Minibinder substitutions against Brachyspira uracil-DNA glycosylase

The target was uracil-DNA glycosylase from Brachyspira.

Target sequence: MEIQNAEIKNEELKKLYQTITKCMKCEALCNSRKNVVFGRGDEKPDIVFVGEAPGADEDRLGFPFVGRAGKLLDKWIEKLNISNYYIMNALKCRPPENRDPLLEEKDNCRAFFTKQLEILNPKIICALGRHGFSNLVDFDLKTPFGKVRNNIHYYNNIPVIATYHPAYILRNQKEEIKVIEDLEFMIRELEKLK

Starting binder: NDFELTEEEYQEFFKNFEENMEDFLKFLSKLQKKTGSKRIKEVIEFYEKFKDKPNDVMEFMFSRFSEEELQKFVREYLKEKQ

Structure prediction before any mutation:
Amino acid sequence: MEIQNAEIKNEELKKLYQTITKCMKCEALCNSRKNVVFGRGDEKPDIVFVGEAPGADEDRLGFPFVGRAGKLLDKWIEKLNISNYYIMNALKCRPPENRDPLLEEKDNCRAFFTKQLEILNPKIICALGRHGFSNLVDFDLKTPFGKVRNNIHYYNNIPVIATYHPAYILRNQKEEIKVIEDLEFMIRELEKLK
Amino acid sequence: NDFELTEEEYQEFFKNFEENMEDFLKFLSKLQKKTGSKRIKEVIEFYEKFKDKPNDVMEFMFSRFSEEELQKFVREYLKEKQ
């Protein structure tokens, strides 16, 4: 199913999306997914937000970050007057029944993720959570995530700012101020690049 | 199959996570022994190293488990505690 095809204006992005929707490399994911979840937002963004993988709502609706966590992200974007952004995950298909993605599935989808970022070519990337971050920067997933915040990291010479995933904040609201601080830091860094 | 755990009870558990953490991780350790779950083992190992940082333990758990999985674990834990 090609839910996003008519909405994509950039020809390279449209071709990539069409390639992903026809991809049969991951038999289990192809059999279980309802939709390929490609991305949403501006196609020449200043900022790309990167998460890990689609959840149930995203799989059903065909867009990233459209569930409860996604609505919280939208509220932060609105509150801080962030414009000219794109939202995507590293994985484009929801793994069946809460299982971890297989190494082969991660590897198969990696090329799509990197090509999508190459086409979008943002000025800055915002990594949402440890898994979103680990797809951009070499990071030991078994260490506290707090240490990677408040620093500039790099993906192919593009600055990366890390913050907590919205799903974590839904259950630990006292930490929301840290996300706001991280996003404000990102905005200041973005202004230096213009 | 309907579960007794309400959204309010689930939210309250994590609001008080620091107070519940040690007992909850003991429950998860028993579950790990029964299931052999690699992800549960990783959470227990993270807790053992960083138990003085409950927010980091919570963030790590949310990175390893889906919301549905966490609701199931919390429900079973709270049933045992009764």

All structures and binding effects described here were computed, not measured.

F46W, N55Y and E69Y yielded a binder predicted to grip the target far less firmly than the starting design, with no reliable pose. Phe46 had rested against target Lys142, Thr143 and Pro144, and Asn55 had hydrogen-bonded to target Tyr168 and Asn172, while Glu69 had no stable contact. Larger rings may have crowded either site.

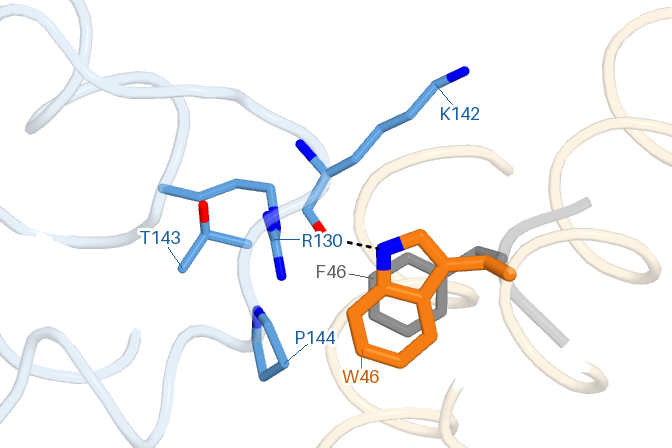
F46W beside target Lys142, Thr143 and Pro144, with the old side chain gray, the new one orange and target residues blue. These views use one predicted model apiece and draw its polar contacts as dashes; a bond that most other predictions lack is treated as absent in the text.

According to the prediction, the R39N, D56Q, S63D mutant bound far worse than the starting design and could not be placed reliably. Arg39 had only grazed the target, Asp56 had lain against target Pro144, and Ser63 had met target Arg130 and His131. Aspartate may have suited that close approach poorly.

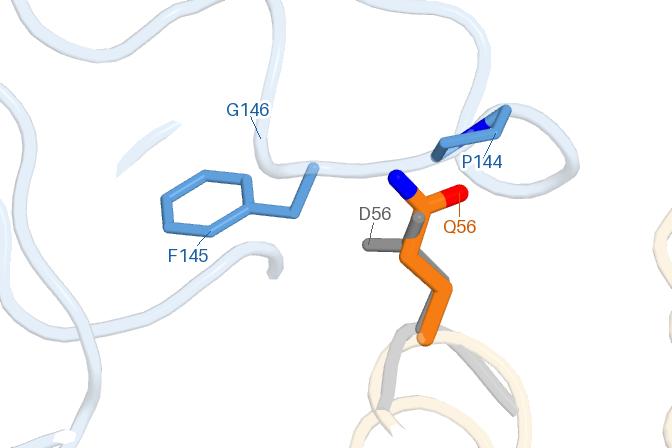
D56Q laid onto the earlier pose, near target Pro144, Phe145 and Gly146.

The predicted effect of E59D, in helix 3, was much weaker binding. Aspartate kept the salt bridge to target Arg130 and the packing on Tyr164 and Tyr168, but no longer reached Phe145. Since the charge was unchanged, glutamate's extra length probably mattered.

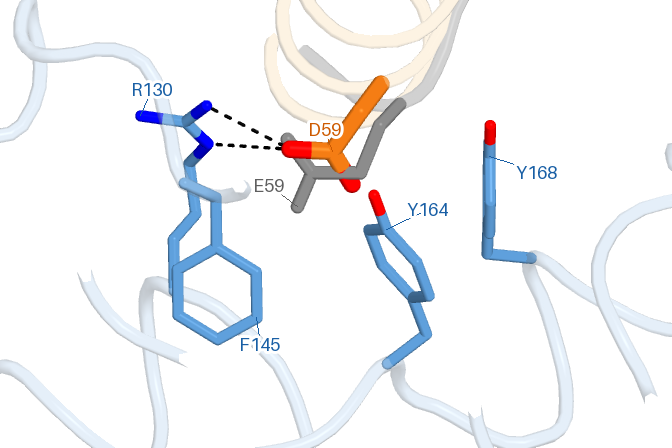
E59D among target Arg130, Phe145, Tyr164 and Tyr168.

R39Q with F46V gave a much looser predicted grip. Position 39 still only brushed target Asp100, but Val46 touched just Lys142, losing Thr143 and Pro144. Binder Asn55 also lost its hydrogen bonds. Valine was plausibly too small to cover this target loop, though it was not tested alone.

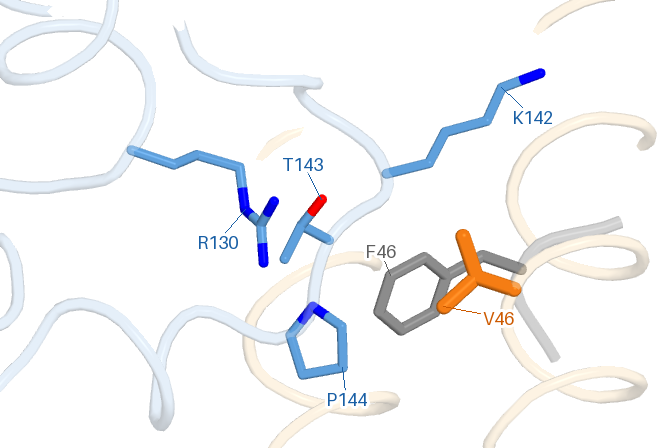
F46V beside target Lys142, Thr143 and Pro144.

The E42D, F50Y, S63A mutant was predicted to bind better and became the best design so far. In helix 2, Asp42 formed a salt bridge with target Lys142, where glutamate had only packed, and Tyr50 stayed on Pro144. Ala63 kept serine's contacts with target Arg130 and His131, since the hydrogen bond used the binder's backbone. The salt bridge may have helped, but the three effects were not separated.

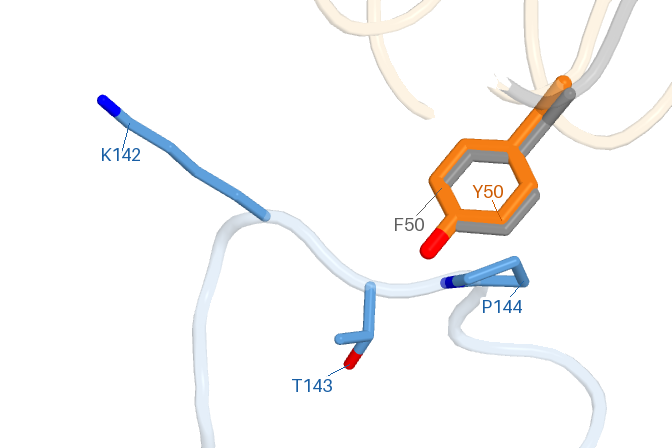
F50Y near target Lys142, Thr143 and Pro144.

The computed effect of Y10K, F62Q and E67A was much weaker binding, and no dependable pose emerged. All three original residues had met target Arg171, Tyr10 and Phe62 by packing and Glu67 by a salt bridge. Removing both rings and the acid while adding a positive charge probably made a poor setting for arginine.

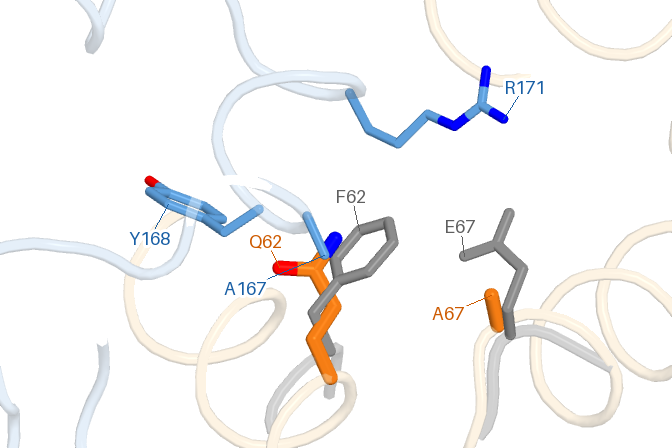
F62Q and E67A laid onto the earlier pose, near target Ala167, Tyr168 and Arg171.

Y10F and E22K, both in helix 1, yielded a firmer predicted grip and were carried forward. Phe10 lay against target Arg171 as tyrosine had, suggesting that the hydroxyl was unnecessary, and position 22 had no lasting contact before or after. Binder Glu67 gained a salt bridge to target Arg68, but the contacts did not show which substitution helped.

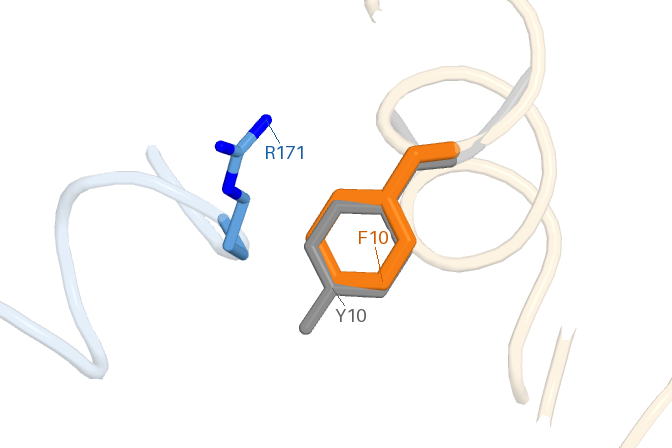
Y10F against target Arg171.

The N55Y, F60E, E67W mutant was predicted to bind far worse than the best design so far, and its placement was uncertain. It replaced the hydrogen-bonding Asn55, the Phe60 ring on target Arg130, and the acid paired with target Arg68 and Arg171. Any of these changes could have contributed.

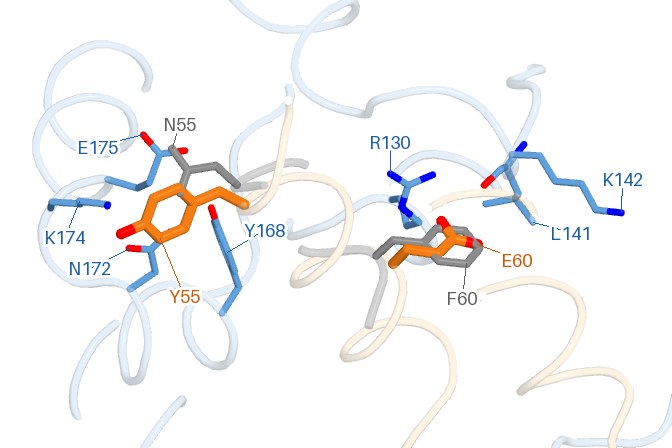
N55Y and F60E laid onto the earlier pose, near target Arg130, Tyr168, Asn172 and Glu175.

The expected effect of F14L was weaker binding. Leucine still touched target Arg171, but binder Glu7 lost its salt bridge to target Arg68, and binder Gln11 its hydrogen bond to the target's Leu170 backbone. New contacts elsewhere did not compensate. A flat ring may have seated helix 1 better against the arginine.

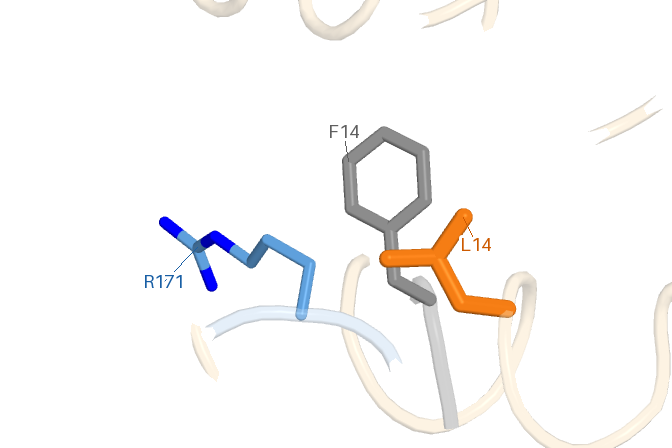
F14L against target Arg171.

F10Y and A63S, which restored two starting residues, loosened the predicted grip. Both positions kept their contacts, but the salt bridge from binder Glu67 to target Arg68 disappeared, as did packing by binder Gln11 and Tyr50. At least one of the two hydroxyls seemed unfavorable.

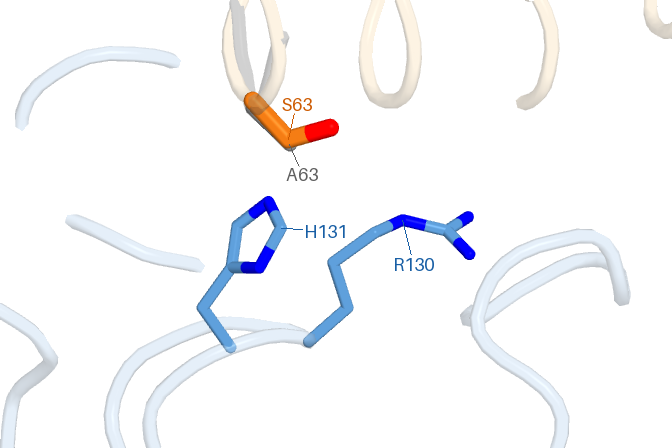
A63S beside target Arg130 and His131.

According to the prediction, the D42E, F46G, E67G mutant bound far worse, without a trustworthy pose. It altered the acid paired with target Lys142, removed the ring covering Lys142 to Pro144, and dropped the salt bridges to Arg68 and Arg171. The glycines may also have destabilized the binder's helices.

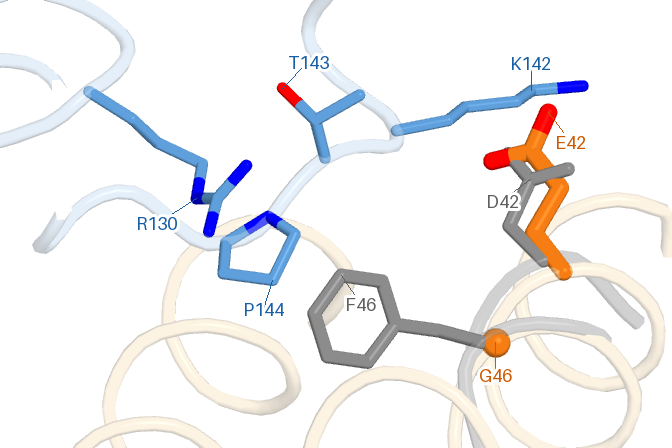
F46G and D42E laid onto the earlier pose, near target Lys142, Thr143 and Pro144.

The predicted effect of F62I, in helix 3, was stronger binding, and this mutant became the best design so far. Isoleucine kept phenylalanine's packing on target Tyr168 and Arg171 and added Ala167, while binder Arg39 and Ser66 gained hydrogen bonds to target Asn98. The branched side chain probably fitted this target helix more closely than the ring.

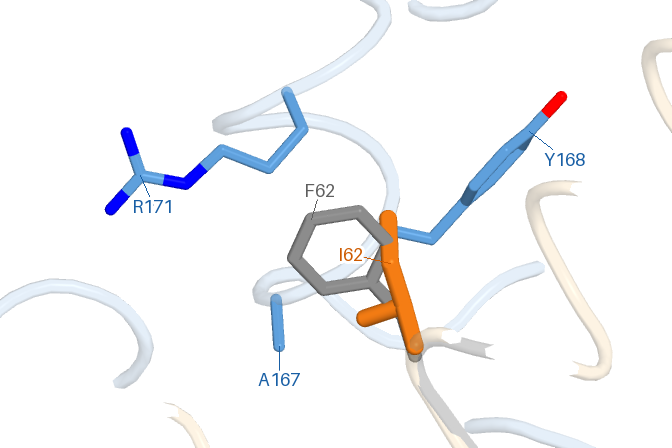
F62I against target Ala167, Tyr168 and Arg171.

Y50W yielded a binder predicted to grip about as firmly as the best design so far, and was not kept. Tryptophan stayed on target Pro144 and traded packing on Thr143 for a hydrogen bond to the Lys142 backbone. The position apparently accepted either ring.

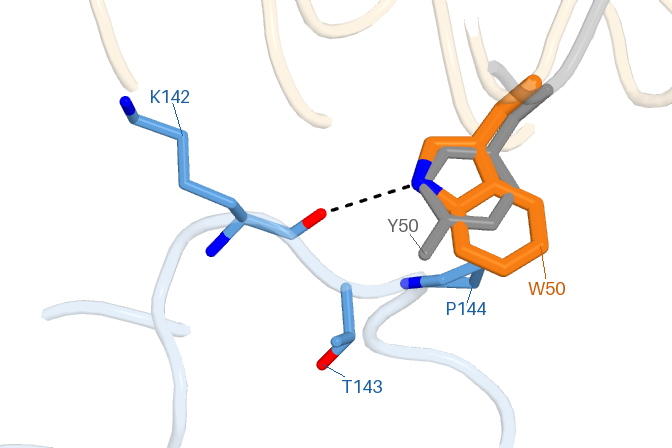
Y50W beside target Lys142, Thr143 and Pro144.

The F14Y, E67V, E69H mutant was predicted to bind worse. Tyr14 still lay on target Arg171, but Val67 could not form salt bridges and His69 only skimmed target Asn98. Binder Glu7 and Gln11 also lost their polar bonds to Arg171, so the cost may have come from several losses around that arginine.

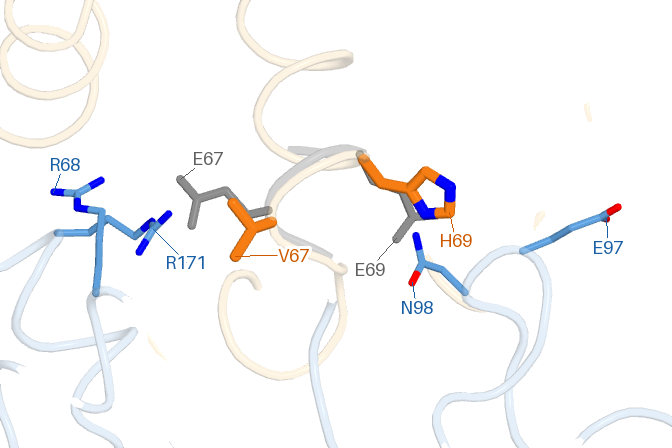
E67V and E69H near target Arg68, Glu97, Asn98 and Arg171.

The modelled effect of E45L, F60M and R64L was much weaker binding, with no settled pose. Glu45 had hardly met the target, whereas Phe60 had packed on target Arg130 and Arg64 had paired with target Asp100. Losing the ring or that charge pair seemed the likelier cause.

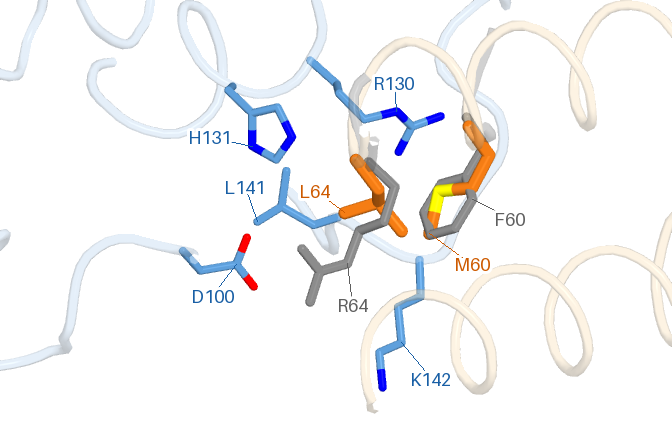
R64L and F60M laid onto the earlier pose, near target Asp100, Arg130 and His131.

F14Y, F60L and E68P gave a far looser predicted grip and no reliable placement. Phe14 and Phe60 had rested on target Arg171 and Arg130, respectively, and Glu68 had only grazed target Arg94. Leucine may have replaced the ring poorly, or proline may have distorted helix 4.

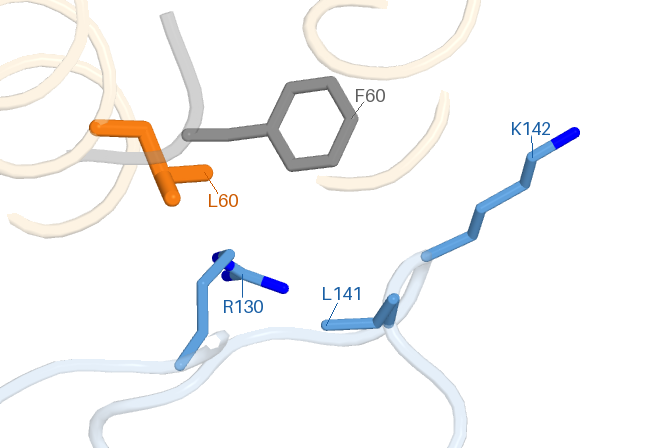
F60L laid onto the earlier pose, near target Arg130, Leu141 and Lys142.

According to the prediction, the R39K, E67L mutant bound about as well as the best design so far, which stayed unchanged. Lys39 lost arginine's hydrogen bond to the target's Asn98 backbone, and Leu67 gave up the salt bridges to target Arg68 and Arg171. These bonds thus appeared dispensable, and their loss alone probably did not explain the earlier mutants at position 67.

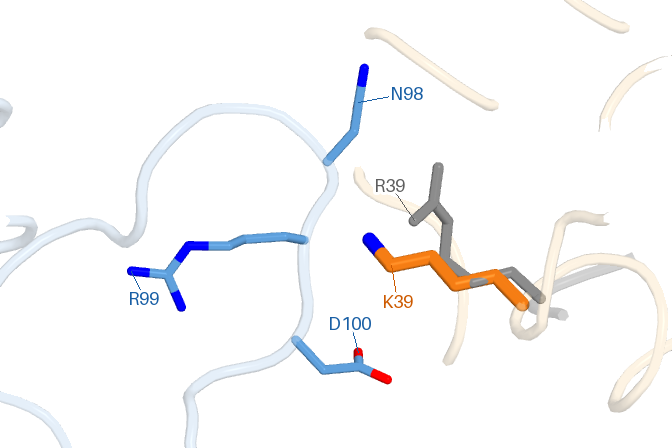
R39K near target Asn98, Arg99 and Asp100.

The computed effect of D42L, I62A and A63V was weaker binding. Leu42 lost the salt bridge to target Lys142, and Ala62 no longer reached target Ala167. Val63 gained packing on target His165 but lost the backbone hydrogen bond to His131, perhaps because its bulk shifted helix 3. No substitution could be singled out.

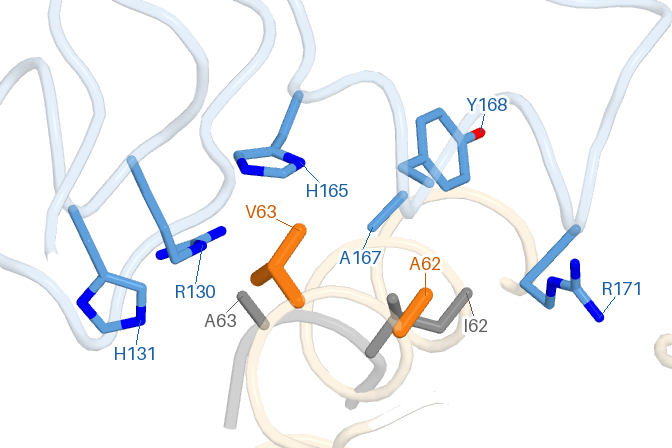
I62A and A63V near target Arg130, His131, His165, Ala167, Tyr168 and Arg171.

The best design overall carried Y10F, E22K, E42D, F50Y, F62I and S63A. It was predicted to bind far better than the starting design, with a confidently modelled interface.

Final binder: NDFELTEEEFQEFFKNFEENMKDFLKFLSKLQKKTGSKRIKDVIEFYEKYKDKPNDVMEFMIARFSEEELQKFVREYLKEKQ

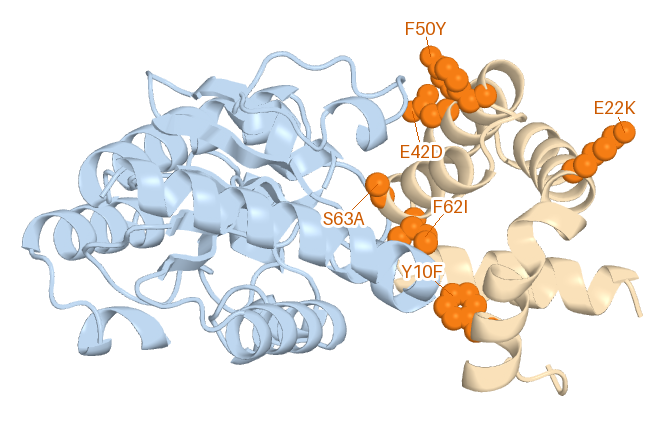
The final complex, with the target pale blue, the binder pale orange and side chains that differ from the start as orange spheres.

The predictions favored surrounding target Arg171 with binder Phe10, Phe14 and Ile62, supported by polar bonds from Glu7 and Gln11. Near target Arg130, they favored a full-length glutamate at binder position 59 and a small alanine at 63. Along the target loop from Lys142 to Pro144, they favored Asp42, Phe46 and either tyrosine or tryptophan at 50. Single substitutions directly supported the choices at 14, 50, 59 and 62, while the rest were inferred from contacts and combined changes.

The clearest changes to avoid were shortening Glu59 and replacing the Phe14 ring with leucine. Every mutant that altered binder Phe46, Asn55, Phe60 or Arg64 was also predicted to bind far worse, though each carried other substitutions. Positions 39 and 67 appeared more forgiving, so close side-chain fit seemed a better guide than keeping every salt bridge.